The target is a bacterial four helix bundle protein.

Target sequence: MIKTNSQLSTVHSQLNKGPLWTKSFAFALRVVKLAKYLQEEKREFVLSKQVLRSGTAIGALVREAEHAQSKADFISKMSIALKEANETDYWLDLLHQSGYLTQESYHSIHPDMQELLKLLVAIVKTSRESLHAK

Starting antibody Fv, numbered sequentially along each chain: VH: EVQLVQSGAEVKKPGESLKISCKGSGYNFAEYWVGWVRQMPGKGLEWMGMILPGAGNTRYSPSFQGQVTISADKSITTAYLQWSSLKASDTAMYYCARLLDDFGGIGFDPWGQGTLVTVSS VL: DIVMTQTPLSSPVTLGQPASISCRSSQSLQTSDGDNYLSWLQQRPGQPPRLLIYKASTRFSGVPDRFSGSGAGTDFTLKISRVEAEDVGVYYCMQSYQRPPTFGGGTKVEIK

In silico complex, binder last:
């Protein structure tokens, strides 16, 4: 069931040109560059594919949520994006601790990951609170 | 031709504010980090921080966090370094430089021509 | 912070003769796959720095082949096989292994 036009418009407006939309796409571009580096310079073809998949999925789910059919559907898509963000954080840590990324490279991208995690947590929390308030 | 062109030399007094600029051309300004490097008189080079103009992300060296503000205006392909209150110890040459690859370890190229900042009473 | 130590402080050289500059880091700049995150910069008098060598031994685009880099771990060397008048200036090593990136104190190459 679709919520009122006002509720759906507000949700879609928050995603369009907002920090989550902008930063999730910018992060995806950085992840593509990271995966290329790992594959071409480090000849690493397993972990690079994992981080590429999970890191780019965040923005894809944010775009998918623009057309959510309900607030519950929106929360579901954002919760999956949050799971992908946590997985990406794990792959970045693993790449760093295993020596594929220097500390400088890790500190270059890790703050972007942390920022997305914070945004996703906040959006899921706010949306769940709004849903339960009726 | 890829270029970074900096604003001209500045002579200032302690306590004054200052904003110097670094204009990039010949490349996609939004896609590359622009870093700022200080060279104090008779001293070596110190990395101050950098900005990714497309997303507006900034990173600061711990030594410079809270001491300067790094910003950019991608519509005019320009990065900025700003002090709210200059000290005599801020007297130095300041360079901007483009980071070629933050994962590949290539480093900075090109560098701007430098902006000499002199702070004295 | 990783401390970068350069020697000598000054290297006066006769035109056409070799020059050798040493850089030592306070900890290894080598990743597990063997890459060394060490760069060399040249700063000619009155000019900004320019990149010469990255990853210890890879020449940057447009850099003459008389410049070569070598070394691994904590010990690195920049060599100029035949010094030319245009090579006068200060040479810096820089590590990009760890934040913040840090620079050596510089080595002045001059013609005697």
């Amino acid at each position: 069931m679709i919520k009122t036009n006002s509720q759906l418009s507000t949700v879609h407006s928050q995603l369009n040109k907002g920090p989550l939309w902008t930063k999730s796409f910018a992060f995806a571009l950085r992840v593509v560059k990271l995966a290329k580096y790992l594959q071409e310079e480090k000849r690493e073809f397993v972990l690079s594919k994992q981080v590429l998949r999970s890191g780019t999925a965040i923005g894809a789910l944010v775009r998918e949520a623009e057309h959510a059919q309900s607030k519950a559907d929106f929360i579901s898509k954002m919760s999956i994006a949050l799971k992908e963000a946590n997985e990406t954080d794990y792959w970045l840590d693993l790449l760093h601790q295993s020596g594929y990324l220097t500390q400088e490279s890790y500190h270059s991208i890790h703050p972007d990951m942390q920022e997305l995690l914070k945004l996703l947590v906040a959006i899921v929390k706010t949306s769940r609170e709004s849903l339960h308030a009726k | 031709e890829v270029q970074l062109v900096q604003s001209g030399a500045e002579v200032k007094k302690p306590g004054e504010s200052l904003k110097i600029s670094c204009k990039g051309s010949g490349y996609n300004f939004a896609e590359y980090w622009v870093g700022w490097v200080r060279q104090m008189p008779g001293k070596g080079l110190e990395w101050m921080g950098m900005i990714l103009p497309g997303a507006g992300n900034t990173r600061y060296s711990p030594s410079f966090q809270g001491q300067v503000t790094i910003s950019a205006d991608k519509s005019i392909t320009t990065a900025y370094l700003q002090w709210s209150s200059l000290k005599a110890s801020d007297t130095a040459m300041y360079y901007c430089a483009r980071l070629l690859d933050d994962f590949g370890g290539i480093g900075f190229d090109p560098w701007g021509q430098g902006t000499l900042v002199t702070v004295s009473s | 912070d990783i401390v970068m130590t350069q020697t000598p402080l000054s290297s006066p050289v006769t035109l056409g003769q070799p020059a050798s500059i040493s850089c030592r880091s306070s900890q290894s700049l080598q990743t597990s796959d063997g890459d060394n995150y060490l760069s060399w910069l040249q700063q000619r008098p009155g000019q900004p720095p320019r990149l010469l060598i990255y990853k210890a031994s890879t020449r940057f685009s447009g850099v003459p082949d008389r410049f070569s880099g070598s070394g691994a771990g904590t010990d690195f060397t920049l060599k100029i096989s035949r010094v030319e008048a245009e090579d006068v200036g200060v040479y810096y090593c820089m590590q990009s292994y760890q934040r913040p990136p840090t620079f050596g104190g510089g080595t002045k190459v001059e013609i005697k």

All structures and binding effects described here are computed, not measured.

## Candidate 1: light S32L

Light S32L probably leaves the antibody binding less tightly, by the prediction, and is dropped. The serine in CDR-L1 only grazes target S98 and G99. Leucine may be too bulky there, but the variant has no reliable pose to confirm it.

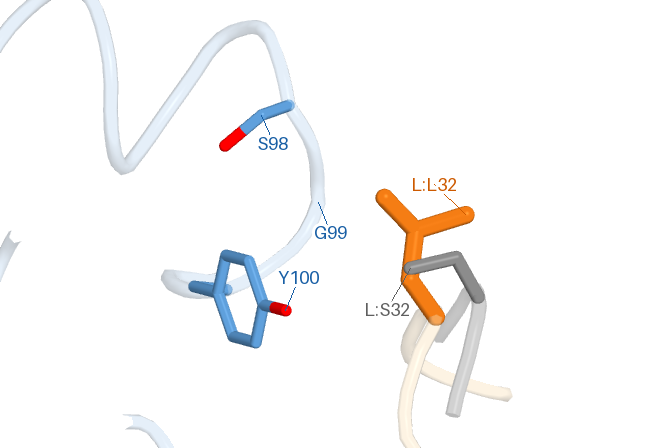
Light S32L laid onto the earlier pose, with the old side chain gray, the new one orange, and target S98, G99 and Y100 blue. Throughout, dashed lines are the polar contacts of just the one model drawn; the description keeps to bonds found in a majority of the models.

## Candidate 2: light D35E

I'd call light D35E neutral for predicted binding, so the starting design stands. The CDR-L1 aspartate forms a salt bridge with target K42, which the longer glutamate only brushes. Light T31 gains packing against target T102, perhaps offsetting that loss.

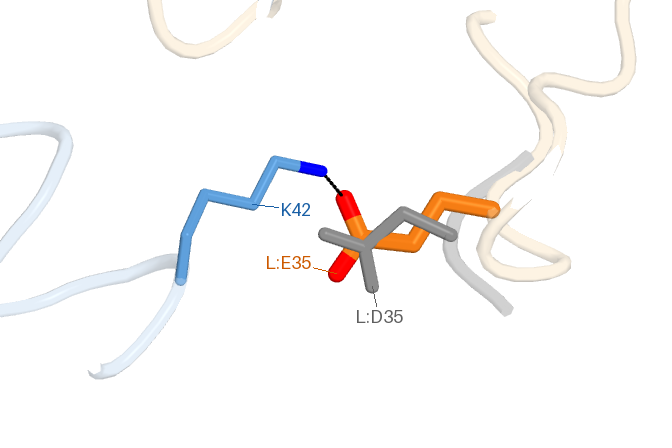
Light D35E beside target K42.

## Candidate 3: heavy D102H and light Y37W

Heavy D102H with light Y37W is predicted to be highly detrimental to binding, and neither is kept. Heavy D102 in CDR-H3 makes a salt bridge with target R30 and a hydrogen bond to target S108. Light Y37 in CDR-L1 hydrogen-bonds to target Y37 and K42 and rests against target T102. Histidine gives up the negative charge and tryptophan the hydroxyl, so either could be responsible, and no dependable pose emerges.

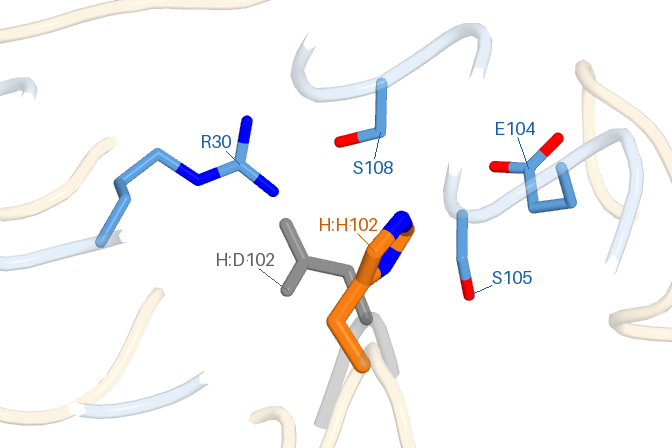
Heavy D102H with target R30, E104, S105 and S108.

## Candidate 4: heavy G54V

The heavy G54V swap is expected to make a stronger binder, and this becomes the best design so far. The CDR-H2 glycine has no steady contact, whereas valine packs against target A26. A small hydrophobic side chain plausibly suits the alanine's methyl group, covering helix surface that glycine leaves unused.

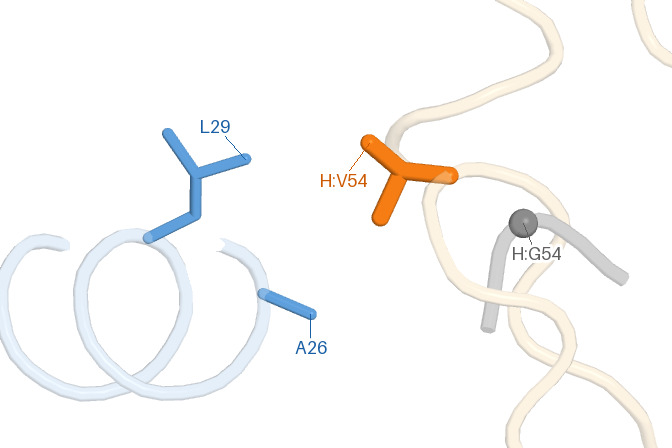
Heavy G54V beside target A26 and L29.

## Candidate 5: light Q98T

Light Q98T neither helps nor hurts computed binding and is not carried forward. Glutamine and threonine both make only glancing contact with target Q103 and E104, which suggests that this CDR-L3 side chain contributes little.

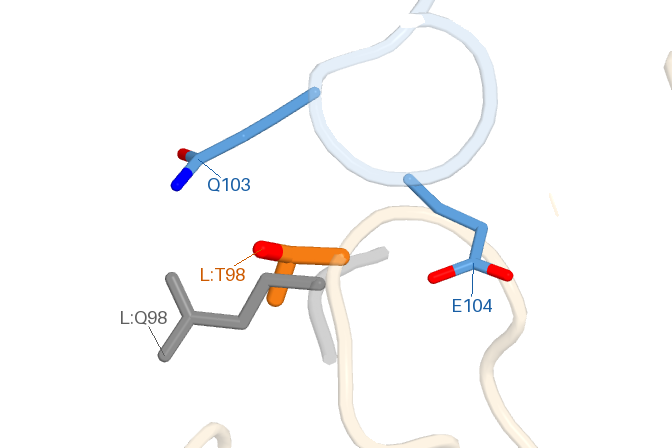
Light Q98T beside target Q103 and E104.

## Candidate 6: light R99Q

The light R99Q variant is predicted to engage the target about as strongly as the best design so far, which keeps its arginine. The salt bridge from this CDR-L3 position to target E104 dwindles to a faint contact. The charge pair appears dispensable, perhaps because water competes for both partners.

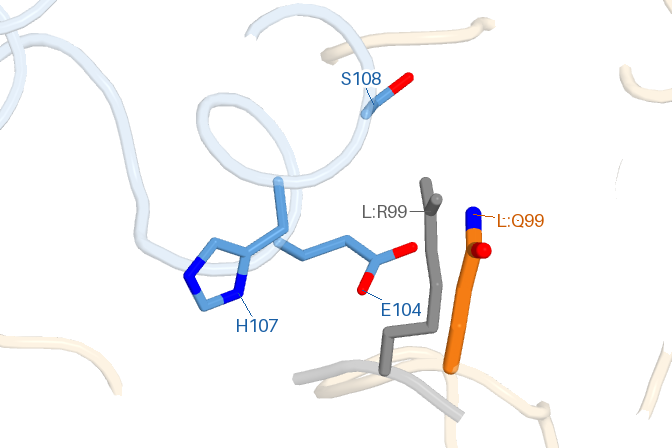
Light R99Q with target E104, H107 and S108.

## Candidate 7: heavy R59H and F103M

Heavy R59H and F103M together probably leave binding far looser, as modelled, and are discarded. Heavy R59 in CDR-H2 forms a salt bridge with target D112 and packs against P111, though it lies near the target's like-charged R30. Heavy F103 in CDR-H3 nestles among target K33, L34, Y37, S105 and I109, with backbone hydrogen bonds to Y37 and S105.

The variant has no reliable pose. Flexible methionine may fill that pocket less well than an aromatic ring, and histidine may forfeit the salt bridge, but the effects cannot be separated.

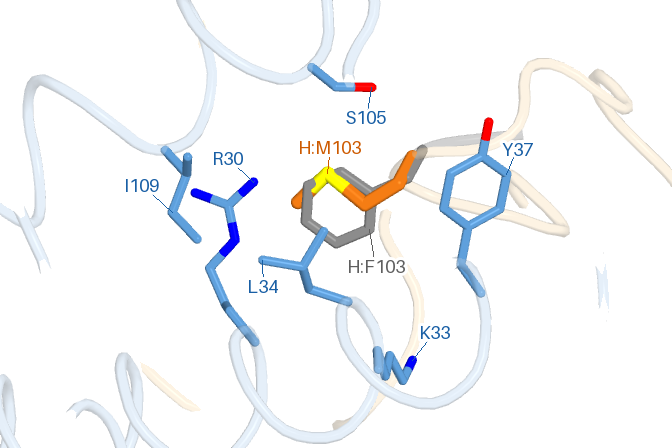
Heavy F103M among target R30, K33, L34, Y37, S105 and I109.

## Candidate 8: light D33K and R99Q

I'd call light D33K with light R99Q a loser for predicted binding, and both are left behind. Light D33 in CDR-L1 has a salt bridge with target K42, while lysine merely skims target K42, G99 and Y100. Light R99Q again gives up the bridge to target E104. Since that swap is neutral alone, D33K is the likelier cause, placing one positive charge beside another.

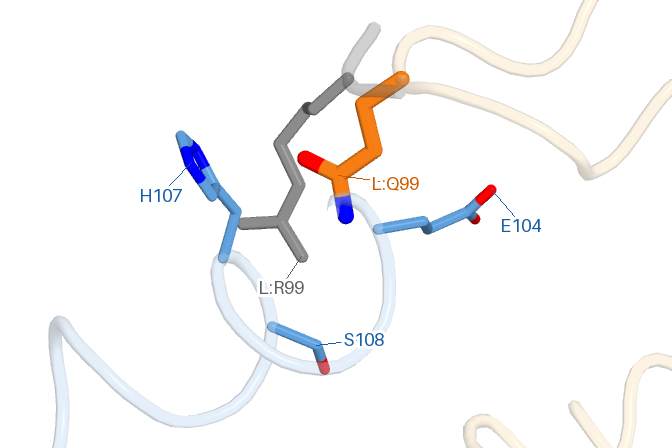
Light R99Q near target E104, H107 and S108.

## Candidate 9: heavy E31W and F103S

Relative to the best design so far, heavy E31W with F103S is expected to be severely detrimental to binding, and neither stays. Heavy E31 in CDR-H1 has a backbone hydrogen bond to target K33, and heavy F103 occupies the pocket lined by target L34, Y37 and I109. The variant cannot be placed with confidence. Small, polar serine seems a poor match for that pocket, although the bulky tryptophan may also contribute.

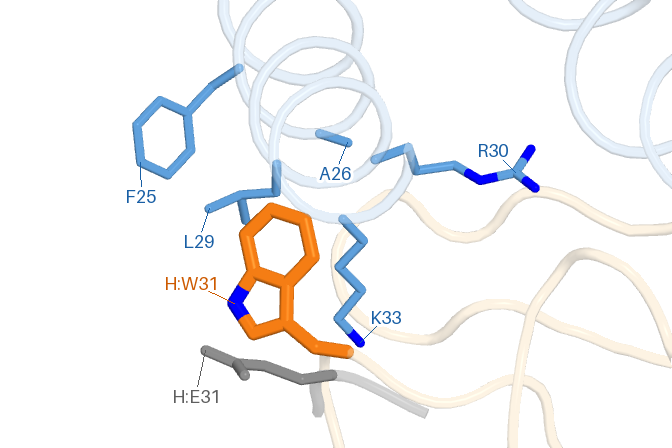
Heavy E31W laid onto the earlier pose, with target F25, A26, L29, R30 and K33.

## Candidate 10: heavy D102E and light Y97T

Swapping in heavy D102E and light Y97T gives a stronger predicted binder, and both join heavy G54V in the best design so far. Glutamate keeps the aspartate's salt bridge to target R30 and hydrogen bond to S108. In CDR-L3, threonine loses the tyrosine's backbone-to-backbone hydrogen bond with target E104 and scarcely reaches that residue.

Heavy F103 gains packing against target L101 but loses its backbone hydrogen bond to S105, and heavy R59 stops packing against target P111. These contacts do not clearly explain the gain, and neither swap can be credited alone.

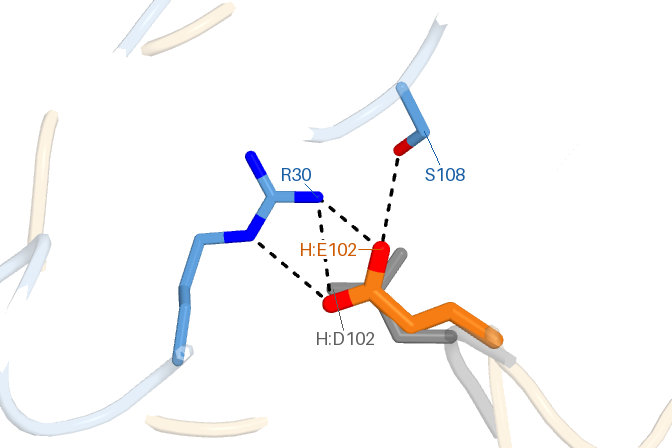
Heavy D102E with target R30 and S108.

## Candidate 11: heavy G105Q and light P101Y

Evaluated together, heavy G105Q and light P101Y badly hurt computed binding, so the pair is rejected. Neither the CDR-H3 glycine nor the CDR-L3 proline steadily touches the target, and the variant has no trustworthy pose. Contacts offer no explanation, though replacing glycine or proline can alter a loop's shape.

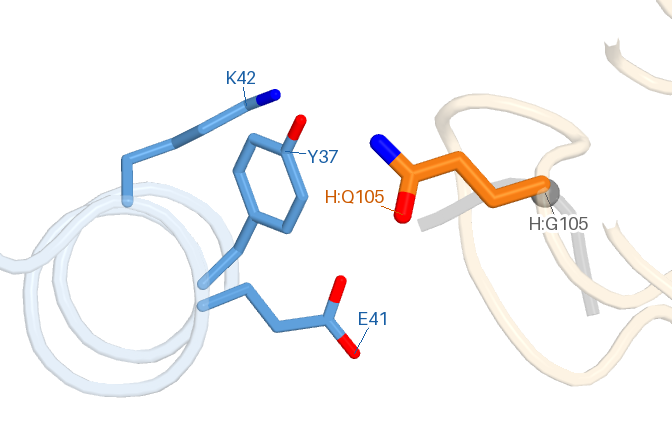
Heavy G105Q laid onto the earlier pose, with target Y37, E41 and K42.

## Candidate 12: heavy E31T and G105Q

The variant with heavy E31T and G105Q is predicted to engage the target more strongly than the best design so far, and replaces it. Heavy E31 packs against target L29, whereas threonine hydrogen-bonds to target K33 through both backbone and side chain. Where glycine has no steady contact, heavy Q105 hydrogen-bonds to target T102 and packs against E104.

Either set of polar contacts could account for the gain. Glutamine is tolerated here, which points to light P101Y as the likelier problem in candidate 11.

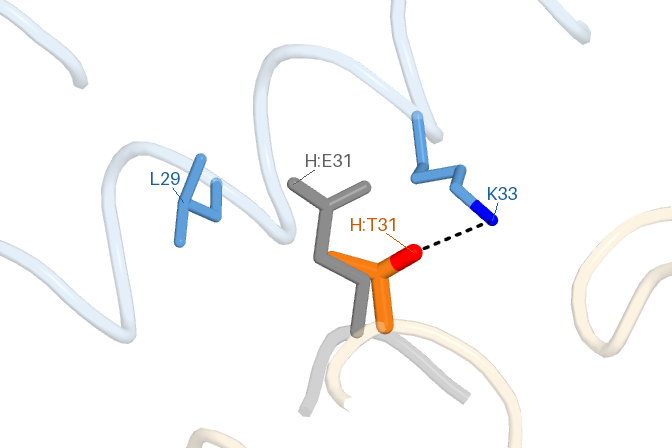
Heavy E31T beside target L29 and K33.

## Candidate 13: heavy N57Y

Heavy N57Y probably leaves the antibody binding far less tightly, according to the prediction, and is not kept. The CDR-H2 asparagine hydrogen-bonds to target D112, while tyrosine only packs against it. The likely cost is covering a carboxylate with a large ring while removing its hydrogen-bond partner.

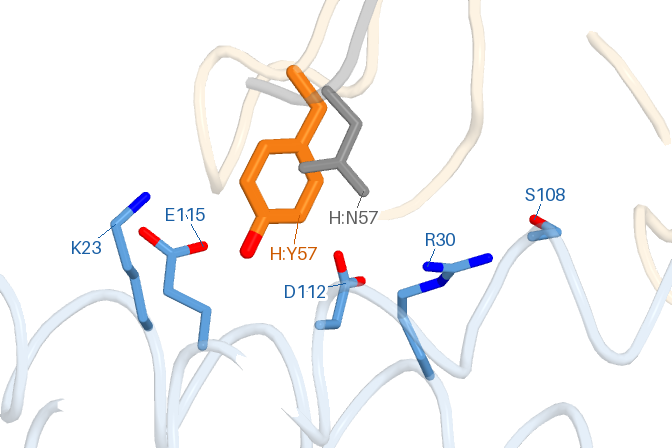
Heavy N57Y with target K23, R30, S108, D112 and E115.

## Candidate 14: heavy G104I and light R99T

I'd call heavy G104I with light R99T a loser for modelled binding, and neither is retained. The CDR-H3 glycine hardly meets target Y37, while isoleucine packs against target Y37 and E41. Light R99T trades packing and a salt bridge with target E104 for a hydrogen bond, and light D33 gains a hydrogen bond to target Y37.

However, heavy R59 and E102 both lose hydrogen bonds to target S108, and heavy F103 loses its packing against target I109. Added bulk may displace CDR-H3, though neither swap is tested alone.

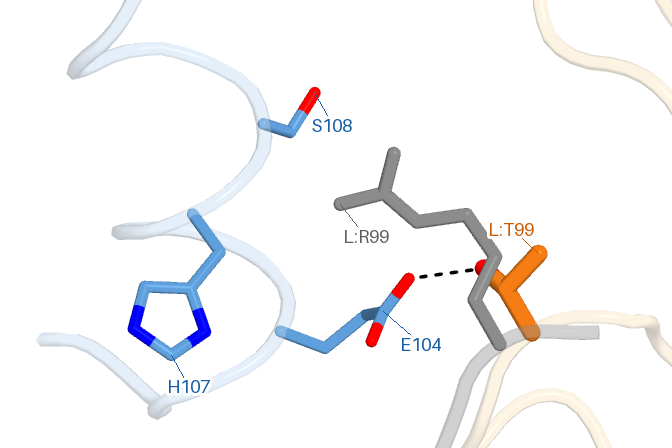
Light R99T with target E104, H107 and S108.

## Candidate 15: heavy W33D and light D33E

Heavy W33D with light D33E is expected to be strongly detrimental to binding, and both are dropped. The CDR-H1 tryptophan lightly touches target R30 and S108, while aspartate makes no steady contact. Light E33 keeps the salt bridge to target K42, moves its packing from K42 to T102, and hydrogen-bonds to target Y37.

The pose shifts, bringing heavy V54 against target F25 and light T31 and T97 against target E104. Heavy L52 loses its packing against target R30, and heavy N57 and R59 lose their hydrogen bonds to target D112 and S108, respectively. The tryptophan may brace CDR-H2, but the pairing leaves that uncertain.

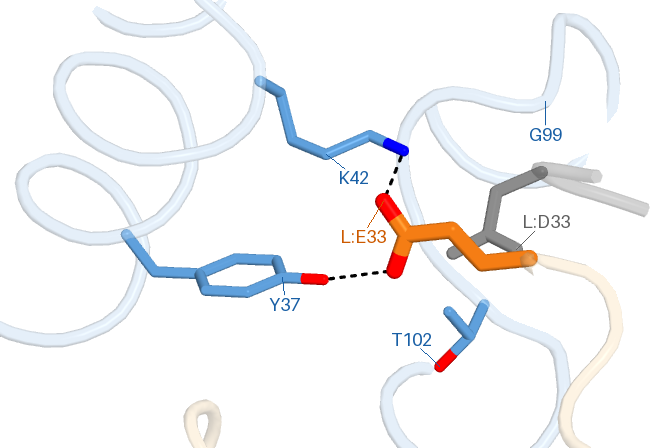
Light D33E with target Y37, K42, G99 and T102.

## The final design

Candidate 12 is the best overall, with far better predicted binding than the start and a confidently modelled interface. It carries heavy E31T, G54V, D102E and G105Q, plus light Y97T.

Final sequence: VH: EVQLVQSGAEVKKPGESLKISCKGSGYNFATYWVGWVRQMPGKGLEWMGMILPVAGNTRYSPSFQGQVTISADKSITTAYLQWSSLKASDTAMYYCARLLDEFGQIGFDPWGQGTLVTVSS VL: DIVMTQTPLSSPVTLGQPASISCRSSQSLQTSDGDNYLSWLQQRPGQPPRLLIYKASTRFSGVPDRFSGSGAGTDFTLKISRVEAEDVGVYYCMQSTQRPPTFGGGTKVEIK

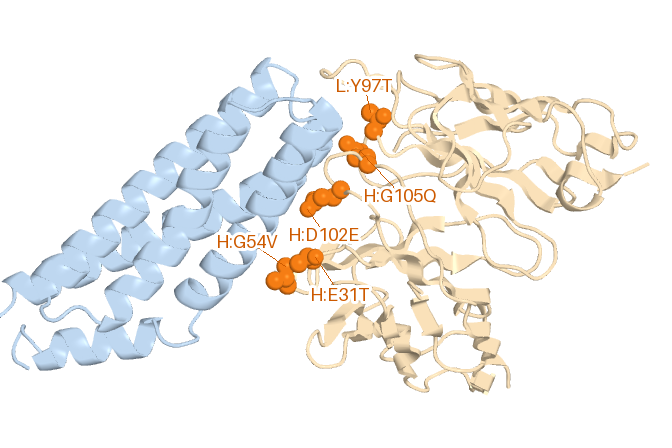
The whole final complex, with the target pale blue, the binder pale orange and side chains that differ from the start as orange spheres.

## What the target wants

The predictions favor a hydrophobic anchor surrounded by matched polar groups. The aromatic heavy F103 sits among target K33, L34, Y37, S105 and I109. An acid at heavy 102 pairs with target R30, which heavy L52 also packs against, and the compact amide of heavy N57 hydrogen-bonds to target D112. Light D33 and D35 meet target K42, and light K55 meets target E41.

Around these, the predictions favor modest additions: valine at heavy 54 against target A26 and, tested as a pair, hydrogen-bonding threonine at heavy 31 and glutamine at heavy 105, facing target K33 and T102. Light 98 and 99 each tolerate an uncharged polar replacement.

They argue against a large ring at heavy 57, leucine at light 32 and, probably, a positive charge at light 33. Replacing heavy F103, W33 or G104, or light P101, also calls for caution, although that evidence comes only from paired swaps. New contacts do not appear to pay when established ones along the target's S108 to D112 stretch are lost.